# A nanobody on the surface loops of an RNA methyltransferase

A tryptophan, set beside a proline in a surface loop, marked the site where a nanobody was modelled against ribosomal RNA small subunit methyltransferase D from Chromatiales. Every structure and every effect on binding described here was computed, and none was measured.

Target sequence: MPSTPKGRSPARGEQVRIIGGEWRSRRLRFPPARDLRPTPDRVRETLFNWLGQDLAGWRVLDLFAGSGVLGIEALSRGAAWVGFVERSARVARSLEENLARLDAPAERFTIWAMNARHWWSSPPQRFEGPIDLVFLDPPFRQPELLQEALDALAEAPWLAEDARVFVEGGAPESLRLPERFVVSRETRAGESRSLLLDRAG

Starting nanobody: QWQLVESGGGLVQAGGSLRLSCTASGFTFSIYAFGWYRQTAGNEREWVAFINSRGNTIYADSVKGRFTISRDNAKNTVYLQMNSLKPEDTAVYYCAAWPTGKRGSLHWGQGTPVTVSS

The predicted pose of the binder on its target:
């Protein structure tokens, strides 16, 4: 554990570990950035307990990838494919380097350095769909962007009919769920609110 | 079990039209989503159009305004109407279905070739 004085740059945020699956205990590295915070271990552990330990066959979209730790955890647990959307080319390059260090097969992921809003409006041509699971973790509290994403997902033809959506750590109490989604799991840590959404039957 | 059978491909002059059909059996058609994909030699398969069970659609930028996906639940059939065809639309076209209850697997047809001559 590095000895980091209070108020120092986010050197500790440069590493995060994979909790389960094929790459359990392997570490990921990220560029130093105050706004690039990996999902905490406890939140990831809780989420993947909710989803089940084996994601074989799932197609996952990490729509605000950042560190990519959620999508990488899904790959480690057997997801058939993960799409990572990250607008920062520098962060996307770091994500690519982590996947290379893990020796991740190229056919099991795609990284797009692009705006998430553009992605859901006009998915790239090599996108094979459908998506079974979406991670929504905008890097800042951005309730309008989160709401736009949920509204788009509700009607998206490329989202599987039984897809699940995970909203990490920024779901405001004022968030309006489209009729097609229901909360199946919820967890809170202080002001942080995370939701797992399922399709309404 | 389930089957997807494409038809309607062939040779057509640039500017012409074709209508592809994809007939499905072995599952409850009305609750599934469908897509058309295409593949040219030496390239990865690319999506063309999607339609969900409620009739919402989305199109690849390269075909917007020229292609229309539709479904007829009574006939268990998905269509792709292709108008104003261009030589770059030449490909093998595949129908795919999104199964309910079994995540991650697309059900694929065998494909139907389309050739657009200049």
């Amino acid at each position: 554990m590095p000895s980091t004085p209070k108020g120092r740059s986010p050197a500790r945020g440069e590493q995060v570990r994979i909790i389960g699956g094929e790459w359990r205990s392997r570490r990921l590295r990220f560029p130093p950035a105050r706004d690039l915070r990996p999902t905490p271990d406890r939140v990831r552990e809780t989420l993947f307990n909710w989803l089940g330990q084996d994601l074989a066959g799932w197609r996952v979209l990490d729509l605000f990838a950042g560190s990519g730790v959620l999508g990488i955890e899904a790959l480690s647990r057997g997801a058939a494919w993960v799409g990572f959307v990250e607008r920062s080319a520098r962060v996307a390059r770091s994500l690519e380097e982590n996947l290379a260090r893990l020796d991740a097969p190229a056919e099991r992921f795609t990284i797009w350095a692009m705006n998430a809003r553009h992605w859901w409006s006009s998915p790239p041509q090599r996108f094979e769909g459908p998506i079974d699971l979406v991670f929504l973790d905008p890097p800042f509290r951005q309730p309008e962007l989160l709401q736009e994403a949920l509204d788009a997902l509700a009607e998206a033809p490329w989202l599987a009919e039984d897809a699940r959506v995970f909203v990490e750590g920024g779901a405001p109490e004022s968030l309006r769920l489209p009729e097609r989604f229901v909360v199946s799991r919820e967890t809170r840590a202080g002001e942080s609110r995370s939701l797992l959404l399922d399709r309404a039957g | 079990q389930w089957q997807l059978v494409e038809s309607g491909g062939g040779l057509v002059q640039a500017g012409g039209s074709l209508r592809l059909s994809c007939t499905a059996s072995g599952f409850t058609f009305s609750i599934y989503a469908f897509g058309w994909y295409r593949q040219t030699a030496g390239n990865e398969r690319e999506w063309v159009a999607f339609i969900n069970s409620r009739g919402n659609t989305i199109y690849a930028d390269s075909v917007k305004g020229r292609f229309t996906i539709s479904r007829d639940n009574a006939k268990n059939t998905v269509y792709l109407q292709m108008n104003s065809l261009k030589p770059e639309d030449t490909a093998v076209y595949y129908c795919a279905a999104w199964p309910t209850g079994k995540r991650g697997s697309l059900h694929w047809g065998q494909g139907t070739p389309v050739t657009v001559s200049s």

Residues are numbered sequentially along each chain, without an antibody numbering scheme. At the start, the binder's framework lay against target Ser122 to Phe127, CDR2 met the region around target Trp158, and CDR3 reached target Trp58, Pro130 and Asp162. Each candidate carried edits to the binder and was compared with the baseline, the best design up to that point.

## CDR3 beside target Trp58

The CDR3 edit p.Arg103Pro improved predicted binding. Arginine had rested against target Trp58 and Asp132 and hydrogen-bonded to the backbone of target Asp162. Proline kept the packing without the hydrogen bond, and a salt bridge between binder Glu44 and target Arg126 also disappeared. These losses did not explain the gain, but proline's restricted backbone may have steadied the loop. This candidate became the baseline.

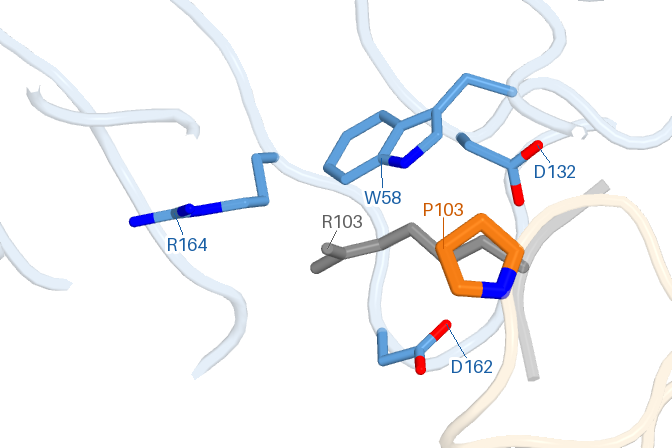
The p.Arg103Pro edit, with the old side chain gray, the new one orange, and target Trp58, Asp132, Asp162 and Arg164 blue. In every panel, a dashed line is a polar contact in that particular model; a bond that most other predictions lack is treated as absent in the text.

## The aromatic patch and target Pro130

With p.Phe50Ile + p.Leu106Glu, predicted binding was greatly reduced. Phe50 in CDR2 had nestled against target Phe127, Pro157 and Trp158. The nanobody now sat differently, and isoleucine only grazed target Gly129 and Pro130. In CDR3, glutamate lost leucine's contact with target Pro130. Either removing an aromatic ring or placing a charge beside a nonpolar surface could have been responsible, and neither edit was kept.

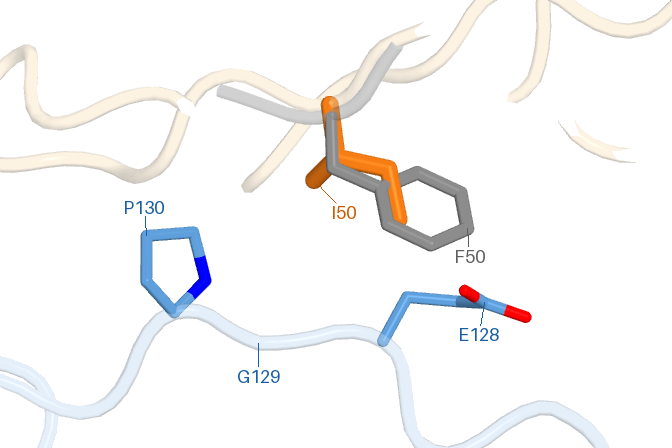
The p.Phe50Ile edit near target Glu128, Gly129 and Pro130, with the old binder superimposed on the new pose.

The pair p.Phe50Ser + p.Thr100Asn also reduced predicted binding sharply and was discarded. No reliable complex emerged, so new contacts could not be read. A small polar serine would probably cover the aromatic patch poorly, although replacing CDR3 Thr100, which had leaned on target Glu161, may have contributed.

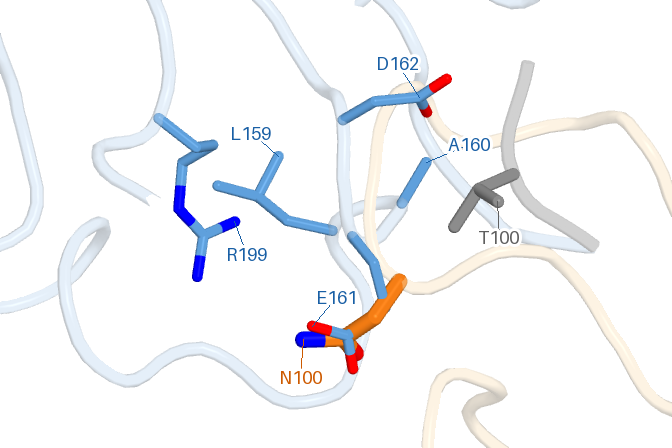
The p.Thr100Asn edit, overlaid on the baseline pose near target Ala160, Glu161 and Asp162.

With p.Asn52Gly + p.Leu106Val, predicted binding improved. Asn52 in CDR2 had lain against target Pro157, which glycine merely brushed, while valine preserved the nonpolar contact with target Pro130. Binder Arg45 gained a salt bridge to target Glu128, and binder Asn56 a hydrogen bond to the backbone of target Glu155, though binder Trp47 lost a backbone hydrogen bond to target Gln125. The smaller residues may have let the surfaces settle together differently. Both edits entered the baseline, their separate contributions unknown.

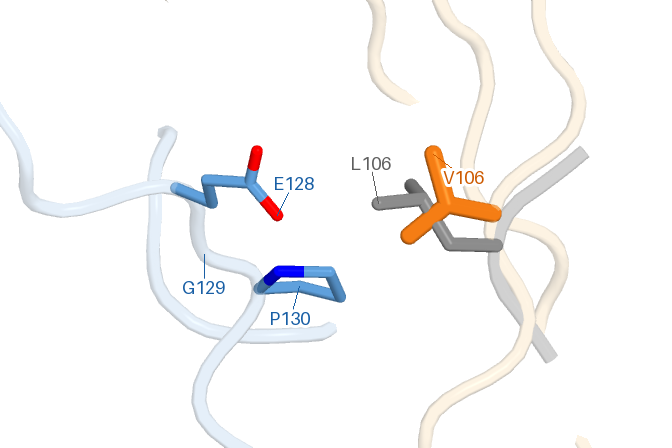
The p.Leu106Val edit beside target Glu128, Gly129 and Pro130.

## Target Arg180 and the CDR3 contacts

The candidate p.Arg54Trp + p.Ser105Gln had greatly reduced predicted binding and was dropped. Arg54 in CDR2 had packed against target Arg180 despite their like charges, whereas Ser105 in CDR3 had scarcely reached target Pro130. Arginines can stack their flat ends, so the apparent charge conflict may have been a useful contact. Without a dependable model of the new complex, the cause stayed uncertain.

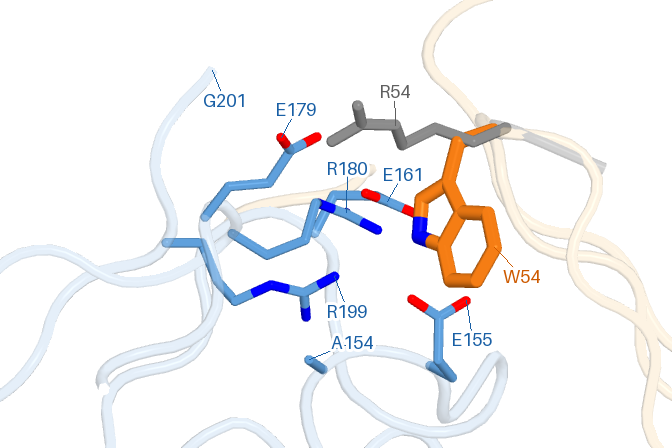
The p.Arg54Trp edit, overlaid on the baseline pose near target Glu155, Glu179 and Arg180.

Combining p.Trp98Ile + p.Pro103Ala reduced predicted binding severely, leaving the nanobody without a clear placement. In CDR3, Trp98 had covered target Pro130, and Pro103 had met target Trp58 and Asp132. The replacements offered less surface and perhaps a looser loop. The baseline stood.

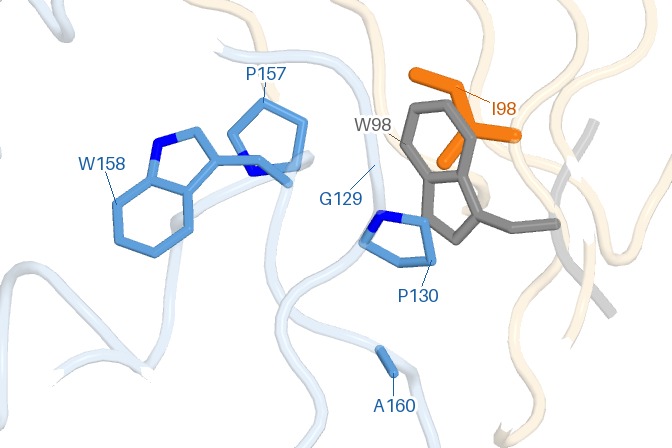
The p.Trp98Ile edit among target Gly129, Pro130, Pro157 and Trp158.

For p.Arg54Gly + p.Gly104Ser, predicted binding was again much reduced, with no trustworthy pose, and the pair was rejected. One edit removed the side chain that met target Arg180. The other altered a CDR3 glycine whose backbone hydrogen-bonded to target Gly57 and Asp132. So close an approach may leave little room for a side chain, but this edit was not tested alone.

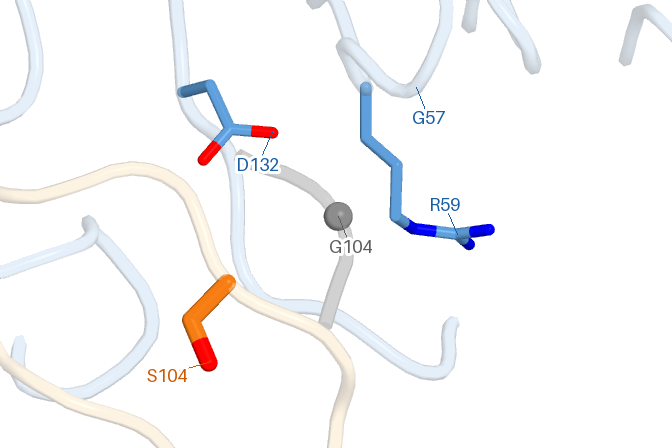
The p.Gly104Ser edit, overlaid on the baseline pose beside target Gly57, Arg59 and Asp132.

The edits p.Thr100Val + p.Pro103Arg + p.Val106Gly, all in CDR3, reduced predicted binding. Valine maintained the contact with target Glu161, and arginine added a hydrogen bond and a salt bridge to target Asp162, but glycine let go of target Pro130. A hydrogen bond from binder Tyr37 shifted along the target backbone from Glu128 to Gly129. The added polar contacts apparently could not offset lost packing or stiffness, and the baseline was retained.

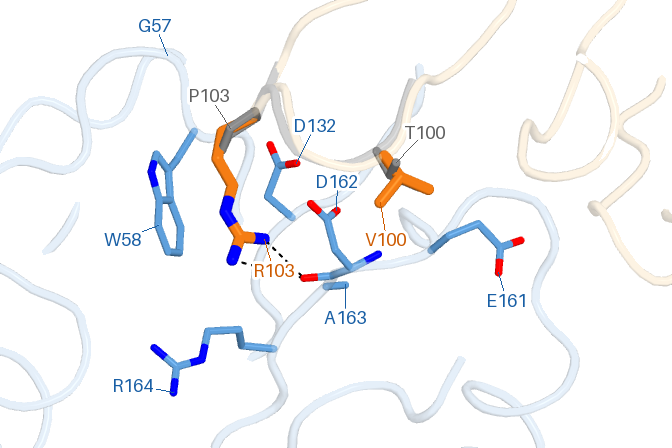
The p.Thr100Val + p.Pro103Arg edits with target Trp58, Asp132, Glu161 and Asp162.

After p.Asn56Tyr + p.Lys102Arg + p.Pro103Asn, predicted binding was greatly reduced. Asn56 in CDR2 had bonded to the backbone of target Glu155, while Lys102 in CDR3 had only skimmed target Asp162. Tyrosine's bulk or the loss of proline beside target Trp58 might have mattered, but no credible complex was available to distinguish them. None was kept.

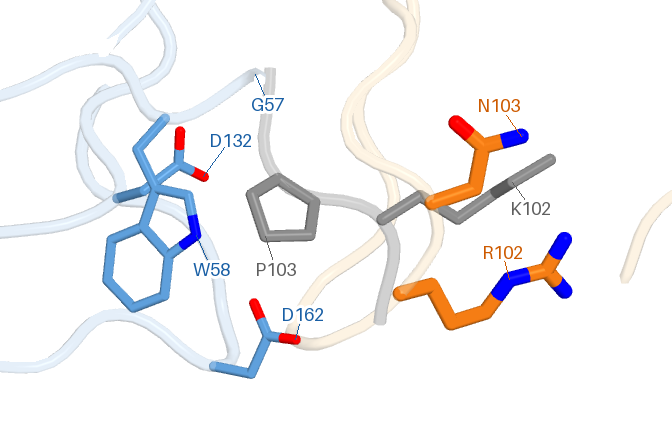
The p.Lys102Arg + p.Pro103Asn edits, overlaid on the baseline pose near target Trp58, Asp132 and Asp162.

## Between target Pro130 and Trp158

The set p.Phe50Leu + p.Ser53Asp + p.Trp98Pro strongly reduced predicted binding, gave no reliable placement and was abandoned. It removed the aromatic rings facing target Trp158 and Pro130. It also put a negative charge where Ser53 in CDR2 had hydrogen-bonded to target Glu161, inviting repulsion. Any of these changes could have contributed.

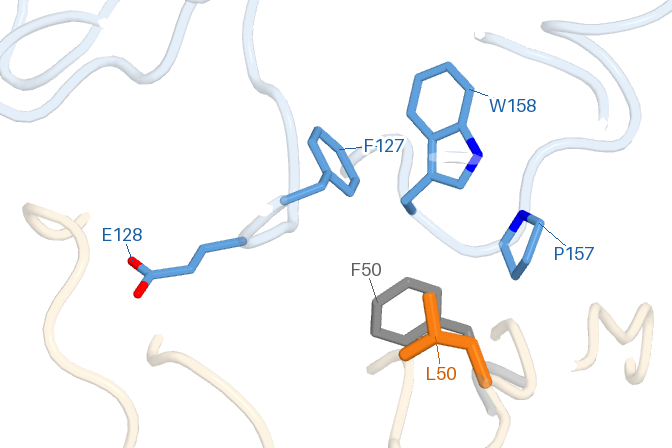
The p.Phe50Leu edit beside target Phe127, Pro157 and Trp158.

On its own, p.Trp98Arg greatly reduced predicted binding, and the nanobody could no longer be placed with confidence. Tryptophan's broad face had rested on target Pro130, a common pairing of rings that a flexible, charged arginine presumably could not reproduce. Here the loss was traceable to one position, and binder Trp98 stayed.

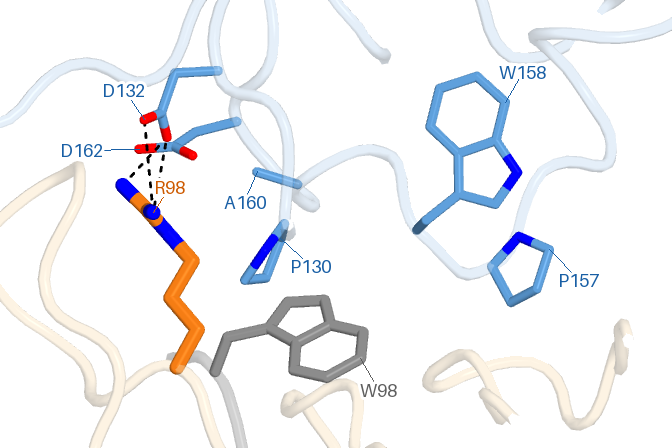
The p.Trp98Arg edit among target Pro130, Asp132, Trp158 and Asp162.

## The rim and the CDR2 face

With p.Ile31Thr + p.Lys102Ile + p.Ser105Lys, predicted binding improved. Before and after, CDR1 position 31 only grazed target Glu161, and CDR3 position 105 only grazed target Pro130. Binder position 102 lost its faint contact with target Asp162, against which binder Thr100 now packed. These small shifts did not clearly explain the gain. All three edits joined the baseline.

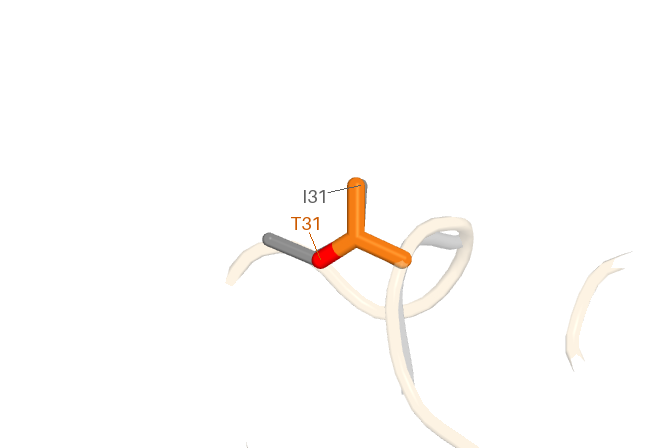
The p.Ile31Thr edit, with no target residue near enough to be drawn.

The pair p.Arg54Glu + p.Pro103Phe reduced predicted binding drastically, yielding no dependable complex, and was set aside. Glutamate might have been expected to attract target Arg180, but any such benefit was absent or outweighed. Phenylalanine may have crowded target Trp58 or removed a useful constraint on CDR3.

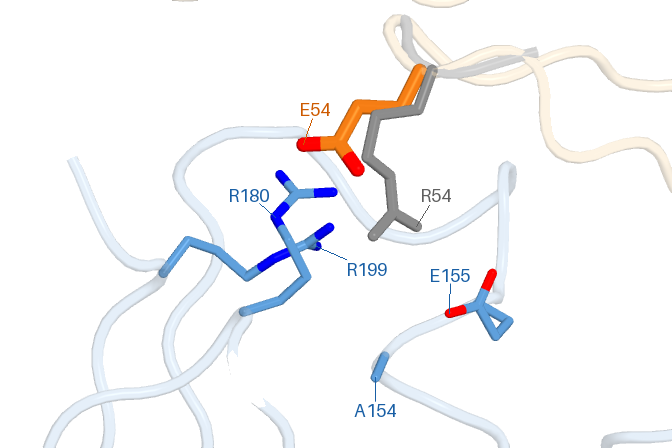
The p.Arg54Glu edit, overlaid on the baseline pose near target Glu155, Arg180 and Arg199.

The edits p.Asn56Ser + p.Lys105Ser left predicted binding essentially unchanged. Binder Ser56 kept the hydrogen bond to the backbone of target Glu155 and also packed against that residue, while binder position 105 remained marginal. Binder Ala33 gained contact with target Glu161 as binder Glu44 lost contact with target Arg126. Unless their effects cancelled, both edits were tolerated, but the baseline was not replaced.

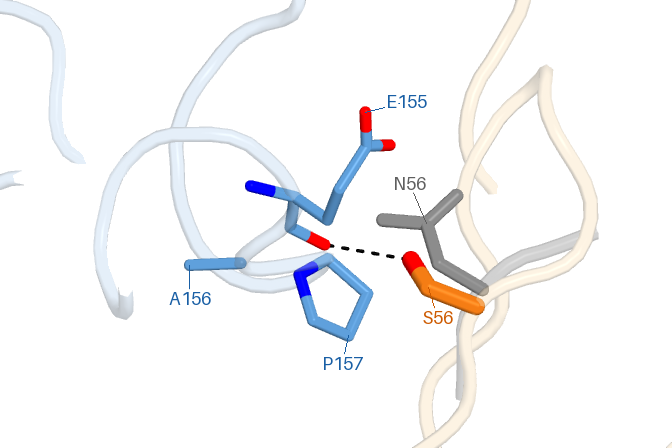
The p.Asn56Ser edit beside target Glu155, Ala156 and Pro157.

For p.Phe50Trp + p.Thr57Tyr + p.Gly101His, predicted binding was greatly reduced. Tryptophan retained the aromatic patch and reached target Pro123, and CDR2 position 57 still only brushed target Pro157. In CDR3, histidine lost glycine's backbone hydrogen bond to target Asp162. Also lost were binder Arg45's salt bridge to target Glu128, binder Ser53's backbone bond to target Glu161, and binder Ile58's contact with target Pro123. The added bulk may have displaced neighbouring contacts, and the edits were rejected.

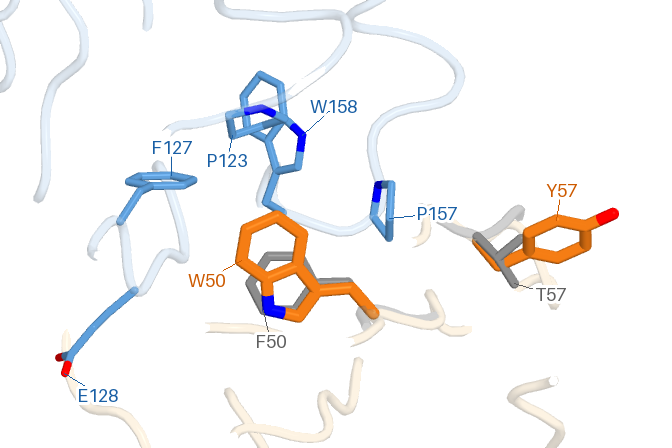
The p.Phe50Trp + p.Thr57Tyr edits with target Pro123, Phe127, Pro157 and Trp158.

## The whole interface

The best design carried p.Ile31Thr + p.Asn52Gly + p.Lys102Ile + p.Arg103Pro + p.Ser105Lys + p.Leu106Val. Its predicted binding was greatly improved over the start, and its interface was modelled with confidence.

Final nanobody: QWQLVESGGGLVQAGGSLRLSCTASGFTFSTYAFGWYRQTAGNEREWVAFIGSRGNTIYADSVKGRFTISRDNAKNTVYLQMNSLKPEDTAVYYCAAWPTGIPGKVHWGQGTPVTVSS

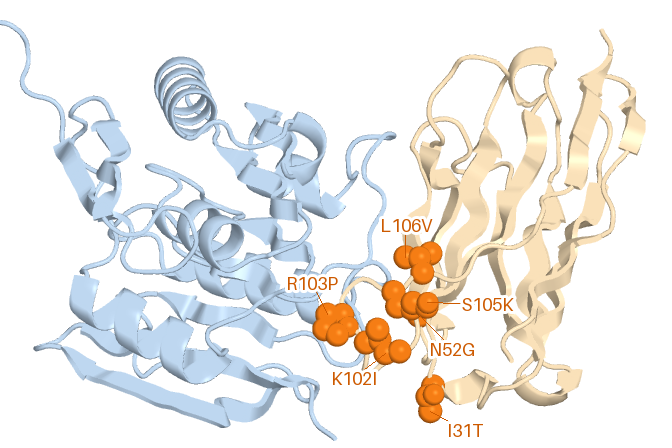
The final complex, with the target pale blue, the binder pale orange and side chains that differ from the start as orange spheres.

The predictions favored a binder that met the target's rings with nonpolar side chains: Trp98 and Val106 on target Pro130, Phe50 on target Phe127, Pro157 and Trp158, and Pro103 beside target Trp58. Only binder Trp98 and Pro103 were supported by single edits.

Around these, the favored binder kept small hydrogen-bonding residues: Ser53 at target Glu161, asparagine or serine at position 56 against target Glu155, Gly101 at target Asp162, and Gly104 at target Gly57 and Asp132. It also retained Arg54 beside target Arg180. Its unedited framework, including Arg45, Trp47 and Asp61, held the target loop from Ser122 to Glu128.

The predictions argued against replacing binder Trp98 and, less certainly because edits came together, against replacing binder Phe50 or Arg54, enlarging the two CDR3 glycines, or giving up the nonpolar side chain at binder position 106. Predicted gains came from adjusting CDR3 and the margins of the interface while leaving its aromatic centre intact.